# Shaping a minibinder against a 10 kDa chaperonin

A tryptophan flanked by two prolines stands out in a loop of the target, the 10 kDa chaperonin from Actinomycetes. Our binder is a helical miniprotein of 70 residues.

Target sequence: MARSEITAQPTSARDGLELSFESANADGNSVANTGQQVTVVRSSASSDRLVTQVTGGVVRGLALNDPDVTVPAGSTVVLGPWPTIYNQDDGTVHLDYDDETSLEVAVIEVG

Starting binder: SEDEKIIKAAREKVEVMNKMQKDLEKAMEEDPDNKEKILKLANLAFQASTAEGEEQKELLKEAEKVAKEQ

Backbone model:
């Protein structure tokens, strides 16, 4: 199963913007990353979840660790923005979950 | 509303990131022979700014180590 792509929502319409959440995908998610995006993870789980931003390993000679963020049970966390040096070769950032159940994800483009 | 709070926080985070990226670009222009080291330090600083506790301390220690490489 492949990663599911999330399309970032624009924020240019301040008055009308509502976050549009999707269920986290079991095989992870991807987002075309501009460096101006923020990812919101909302949990309805009864236990903590771990979200990992998966880097491309070595980026232009840099060895990077994959940053992990704990999403406490029943909480909402705001991730990013990530610099474009975190992008995979195709220009996306990858999100992996230790357990995708009861997680929802929204991505917003801050312009 | 809760959505409005999240969006406001997102704008503030992006503003901070933009300043960091602008400073990074200037540093690489001023010292092009050390681009890789500058990028590595910037990445560790970015990760440290979003980390807490022991993870943050480890990231800052690694940044110190990289800064001493010559």
């Amino acid at each position: 199963m492949a990663r599911s792509e999330i399309t970032a929502q624009p924020t240019s319409a301040r008055d009308g913007l509502e976050l549009s959440f999707e269920s986290a995908n079991a095989d992870g998610n991807s987002v075309a990353n501009t460096g101006q995006q923020v990812t919101v993870v909302r949990s309805s789980a009864s236990s903590d979840r771990l979200v990992t931003q998966v880097t491309g390993g070595v980026v232009r000679g840099l060895a990077l660790n994959d940053p992990d963020v704990t999403v406490p049970a029943g909480s909402t966390v705001v991730l990013g923005p990530w610099p474009t040096i975190y992008n995979q070769d195709d220009g996306t950032v990858h999100l992996d979950y230790d357990d995708e159940t009861s997680l929802e994800v929204a991505v917003i483009e801050v312009g | 509303s809760e959505d409005e709070k999240i969006i406001k926080a997102a704008r503030e985070k992006v503003e901070v990131m933009n300043k960091m990226q602008k400073d990074l670009e200037k540093a690489m222009e001023e010292d092009p022979d050390n681009k890789e080291k500058i990028l590595k330090l910037a990445n560790l600083a970015f990760q440290a700014s979003t980390a807490e506790g022991e993870e943050q301390k480890e990231l800052l220690k690694e940044a110190e180590k990289v800064a001493k490489e010559q």

Every structure and outcome here is computed, and none has been checked by experiment. Each round makes substitutions in the working design, the best binder so far, and is judged against it.

## Round 1: Ala10Asn + Val14Ile + Met17Pro + Lys40Asn

The binder's Ala10 meets target Val38 and Ile108, its Val14 meets Gln36, Pro81 and Val110, and its Met17 covers Pro81 and Pro83. Its Lys40 grazes target Leu62. Do these substitutions help, hurt or leave predicted binding unchanged?

They hurt, and no reliable bound structure emerges. Proline may disrupt the first helix, but no substitution is tested alone.

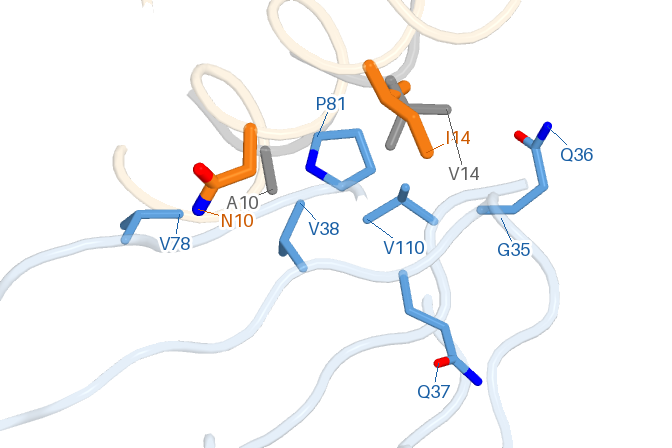
Val14Ile and Ala10Asn near target Gln36, Val38, Pro81 and Val110, with old side chains gray, new ones orange and target residues blue. Each close-up shows one of several predicted models, with close polar atoms joined by dashes; the text follows the consensus of the predictions, so the two can differ.

## Round 2: Phe46Gln

Phe46, in the binder's second helix, rests against target Trp82, Pro83 and Tyr86. Does predicted binding survive Phe46Gln intact?

Yes, and it improves greatly, so this becomes the working design. The binder shifts, setting glutamine against target Pro67 and Tyr86, while binder Lys13 gains a hydrogen bond to the target's Gly80 backbone. Removing the bulky ring probably lets the helices settle better.

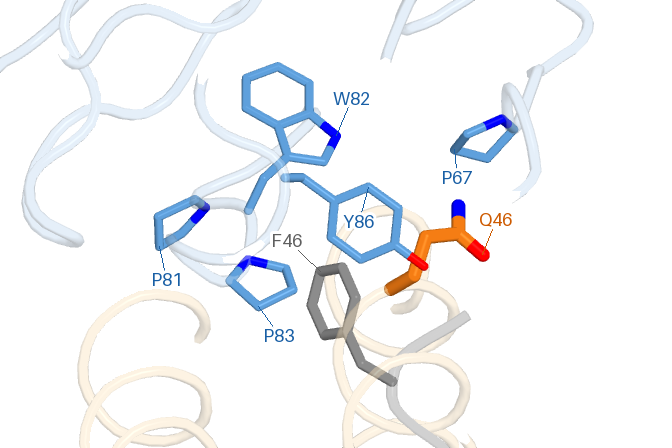
Phe46Gln beside target Pro67, Trp82, Pro83 and Tyr86.

## Round 3: Gln46Tyr

The binder's Gln46 now lies against target Pro67 and Tyr86. Does the Gln46Tyr variant retain less predicted affinity than the working design?

Yes, much less, and the model cannot place it with confidence. Like phenylalanine, tyrosine may be too bulky here.

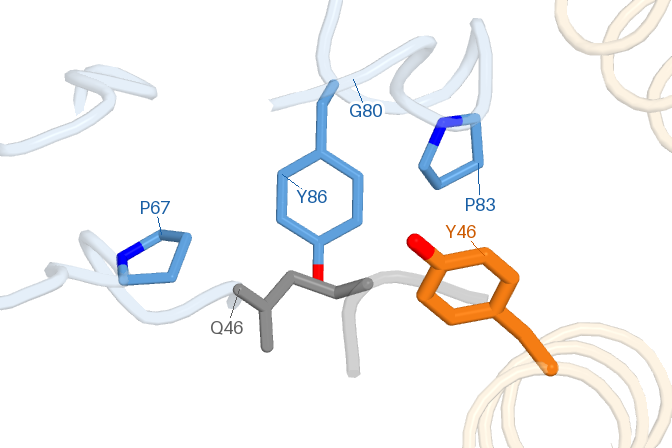
Gln46Tyr overlaid on the earlier design's pose, near target Pro67, Pro83 and Tyr86.

## Round 4: Gln21Tyr

Gln21, in the binder's first helix, touches target Pro83 and hydrogen-bonds to Thr84's backbone and side chain. Does Gln21Tyr compromise modelled binding?

Yes, it does. Tyrosine lies along target Pro81, Trp82 and Pro83, but that contact apparently cannot replace the bonds to Thr84.

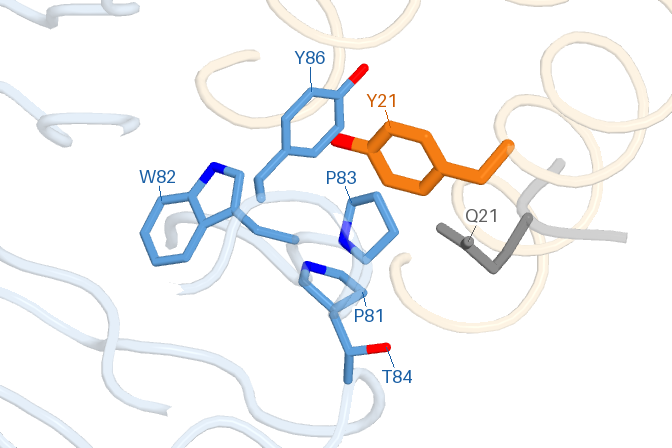
Gln21Tyr beside target Pro81, Trp82, Pro83 and Thr84.

## Round 5: Asp3Glu

Near the binder's N-terminus, Asp3 touches target Leu19 and hydrogen-bonds to its backbone. Is Asp3Glu predicted to help, hurt or be neutral?

It helps, and is carried forward. Glutamate still touches target Leu19 but loses the bond, while binder Thr50 reaches target Leu79. These contacts offer no clear explanation.

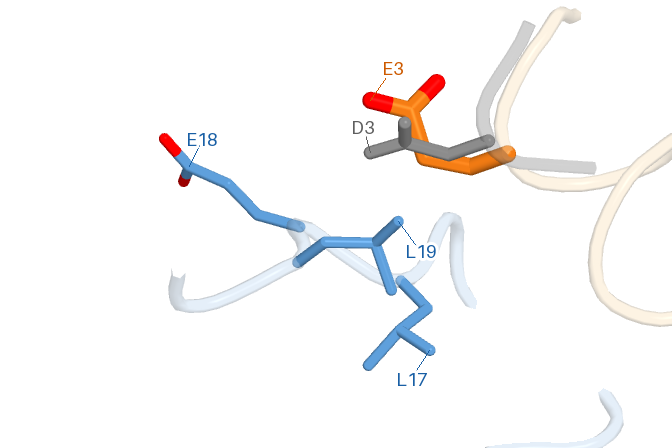
Asp3Glu near target Leu17, Glu18 and Leu19.

## Round 6: Ile38Glu

Ile38, in the binder's second helix, leans on target Leu62. Does modelled binding come through Ile38Glu intact?

No, it weakens sharply, although glutamate keeps that contact and forms a salt bridge with target Arg60. An exposed charge pair is probably poor compensation for a hydrophobic side chain beside leucine.

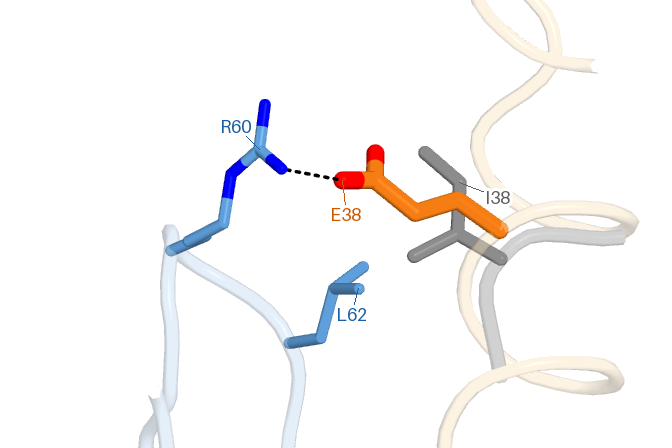
Ile38Glu beside target Arg60 and Leu62.

## Round 7: Glu4Ala + Asn18Arg + Glu58Lys + Ala63Ser

The binder's Asn18 only brushes target Gly35, while its Glu4, Glu58 and Ala63 have no lasting hold on the target. Does this variant retain less predicted affinity?

No, it holds more, and becomes the working design. None of the new side chains engages the target consistently, though binder Gln46 gains a hydrogen bond to target Gln53. The effect may be indirect, and no single substitution can take credit.

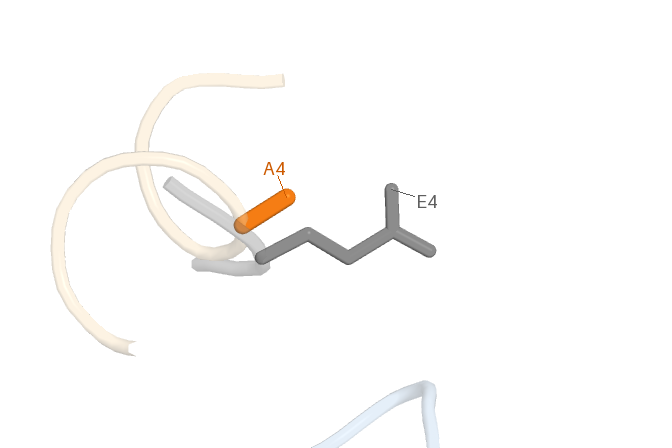
Glu4Ala, with no target residue close enough to be drawn.

## Round 8: Met17Leu + Met28Gln + Ile38Pro + Ser49Phe

The binder's Met17 spans target Pro81, Trp82 and Pro83, and its Ser49 hydrogen-bonds to Trp82 and, backbone to backbone, to Gly80. Its Ile38 meets target Leu62, and its Met28 skims Arg60 and Ile85. Do these substitutions compromise predicted binding?

Yes, severely. Leu17 keeps methionine's partners and Gln28 bonds through its backbone to target Arg60, but Phe49 loses serine's hydrogen bonds and Pro38 leaves target Leu62. Either loss could matter, as could proline's strain on the helix.

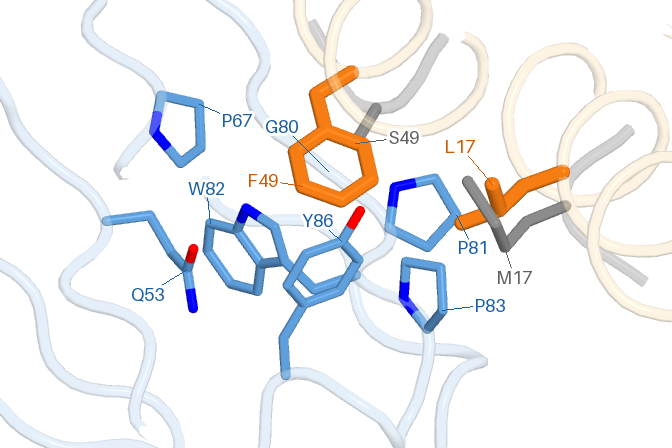
Ser49Phe and Met17Leu around target Gly80, Pro81, Trp82 and Pro83.

## Round 9: Ile7Thr + Ala45Leu + Ser49Gly + Glu52Leu

The binder's Ile7 touches target Leu17, its Ala45 meets Pro83, its Ser49 bonds to Gly80 and Trp82, and its Glu52 grazes Val78. Does this set help, hurt or spare computed binding?

It hurts badly. The binder docks differently, with Leu45 on target Val38 and Pro81, and Leu52 on Pro83. Thr7 disengages and Gly49 loses serine's bonds. Crowding at position 45 or those lost bonds could be responsible.

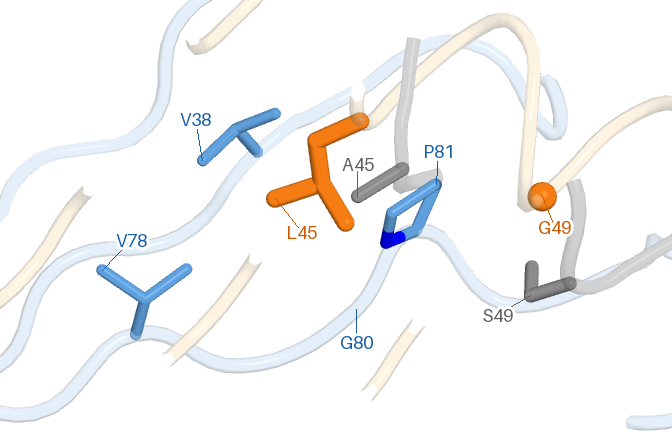
Ser49Gly and Ala45Leu, with the old binder overlaid on the new pose, near target Val38, Val78, Gly80 and Pro81.

## Round 10: Gln21Phe

The binder's Gln21 still hydrogen-bonds to target Thr84. Does predicted binding survive Gln21Phe intact?

No, it falls steeply. The ring settles on target Pro81, Trp82 and Pro83, while binder Met17 loses the latter two. Phenylalanine cannot supply glutamine's hydrogen bonds and may also displace its neighbor.

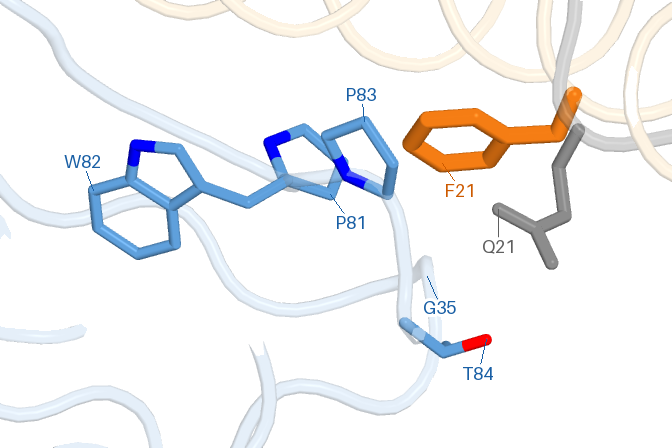
Gln21Phe beside target Pro81, Trp82, Pro83 and Thr84.

## Round 11: Glu3Asp + Arg18Asn + Gln46Gly + Lys58Glu

The binder's Gln46 bonds to target Gln53 and touches Pro67 and Tyr86. Its Glu3 skims target Leu17, Glu18 and Leu19, while its Arg18 and Lys58 have no regular partner. Does this variant retain less modelled affinity?

No, it retains about the same, and the working design stays. Asp3 bonds to the target's Leu19 backbone and Asn18 to target Gln36, while Gly46 makes only faint contact. Gains may offset losses, or avoiding bulk at position 46 may matter more than glutamine's contacts.

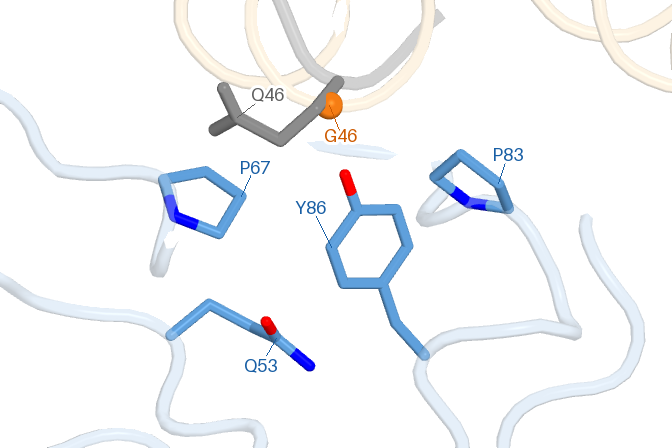
Gln46Gly near target Gln53, Pro67, Pro83 and Tyr86.

## Round 12: Val14Asn + Glu25Asp + Lys35Arg + Leu39Met

The binder's Val14 nestles among target Gln36, Pro81 and Val110, and its Lys35 rests on Leu62. Its Glu25 brushes target Thr84, and its Leu39 brushes Leu62, Ala63 and Leu64. Is predicted binding compromised?

Yes, heavily. Arg35 bonds to the target's Gly61 backbone, Met39 meets target Leu62, and Asp25 loses contact. Asn14 keeps valine's partners but puts a polar amide in a largely hydrophobic spot, a plausible though unproven cause.

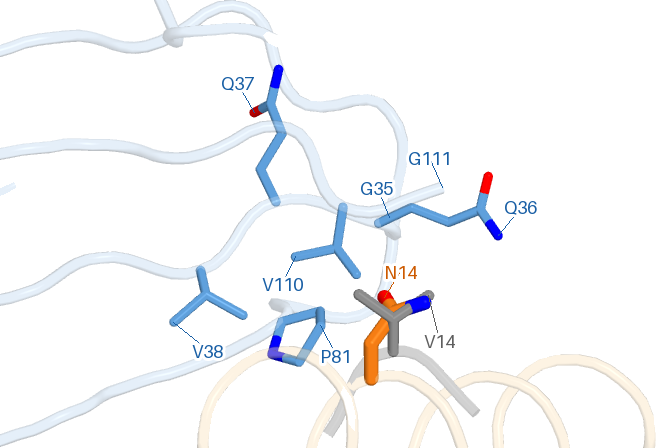
Val14Asn among target Gln36, Val38, Pro81 and Val110.

## Round 13: Gln46Asn

The binder's Gln46 reaches target Gln53 while lying against Pro67 and Tyr86. Should we expect Gln46Asn to help, hurt or leave binding alone?

It hurts predicted binding greatly. The shorter amide keeps target Pro67 and Tyr86 but bonds to the Asn65 backbone instead of Gln53. Since the variant containing glycine is tolerated, a poorly placed amide seems a likelier cause than the lost bond alone.

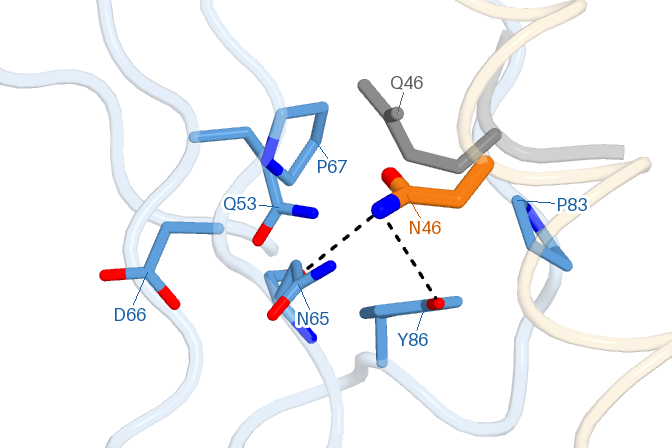
Gln46Asn near target Gln53, Asn65, Pro67 and Tyr86.

## Round 14: Lys13Glu

Lys13, in the binder's first helix, stretches across target Val78 and Leu79. Does computed binding survive Lys13Glu intact?

No, it is far weaker. Glutamate makes only glancing contact, and binder Ile6 loses target Leu19 and Val40. Lysine's long hydrocarbon stem probably suits this strand better than a shorter, acidic side chain.

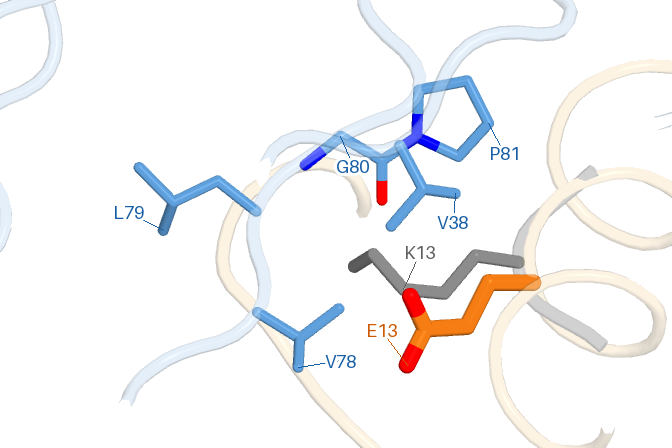
Lys13Glu near target Val38, Val78, Leu79 and Gly80.

## Round 15: Lys13Val

The binder's Lys13 again starts against target Val78 and Leu79. Does the Lys13Val variant retain less predicted affinity?

Yes, though the drop is smaller than with glutamate. Valine merely skims target Val38, Gly80 and Pro81, suggesting that hydrophobic character is insufficient without reach.

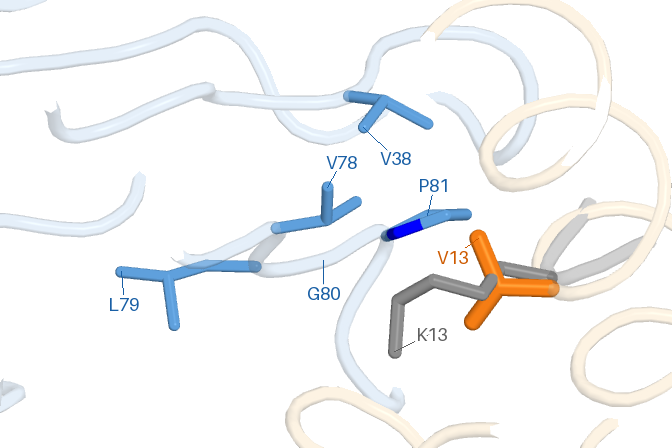
Lys13Val near target Val38, Val78, Gly80 and Pro81.

## Round 16: Gln21Leu

The binder's Gln21 holds target Thr84 through both backbone and side chain. Does Gln21Leu compromise modelled binding?

Yes, drastically. Leucine touches target Pro83 but makes no bond to Thr84. Tyrosine and phenylalanine lose those bonds too, so the amide is probably what counts.

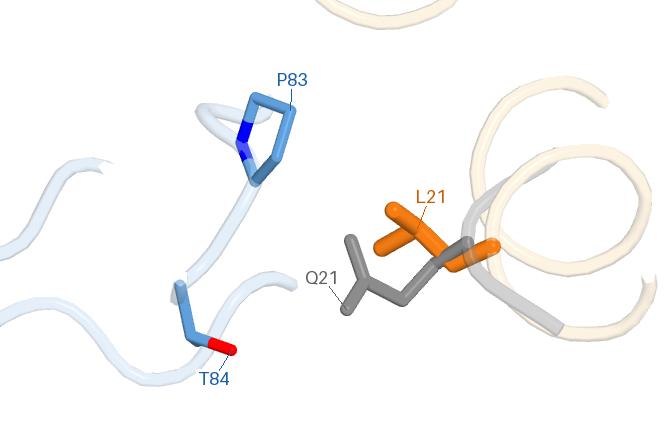
Gln21Leu beside target Pro83 and Thr84.

## What this target wants

The best design comes from round 7 and carries Asp3Glu + Glu4Ala + Asn18Arg + Phe46Gln + Glu58Lys + Ala63Ser. Its interface is modelled with confidence, and its predicted binding is far better than the starting binder's.

Final binder: SEEAKIIKAAREKVEVMRKMQKDLEKAMEEDPDNKEKILKLANLAQQASTAEGEEQKKLLKESEKVAKEQ

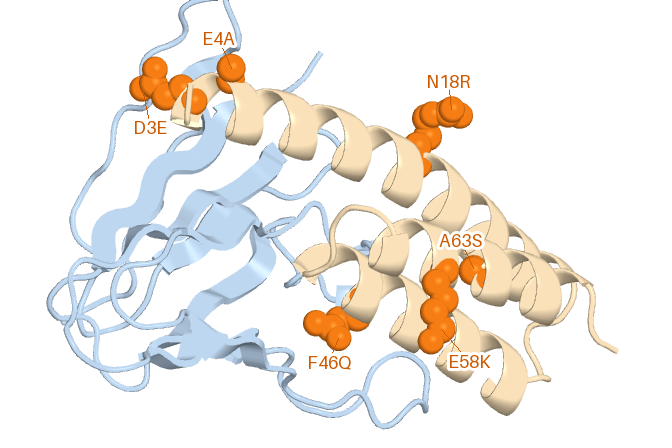
The final complex, with the target pale blue, the binder pale orange and side chains that differ from the start as orange spheres.

On the binder's first helix, the predictions favor a long lysine at 13 across target Val78 and Leu79, and glutamine at 21 bonding to target Thr84. Nonpolar Ile6, Ile7, Ala10, Val14 and Met17 line this face, though none is varied alone.

On the second helix, they favor hydrophobic isoleucine at 38 against target Leu62, and glutamine at 46 beside target Gln53, Pro67 and Tyr86. With less certainty, they favor a small alanine at 45 against target Pro83 and serine at 49 bonding to target Trp82.

They argue against aromatic rings at binder positions 21 and 46, leucine at 21, asparagine at 46, shorter side chains at 13, glutamate at 38 and, tentatively, proline within either helix.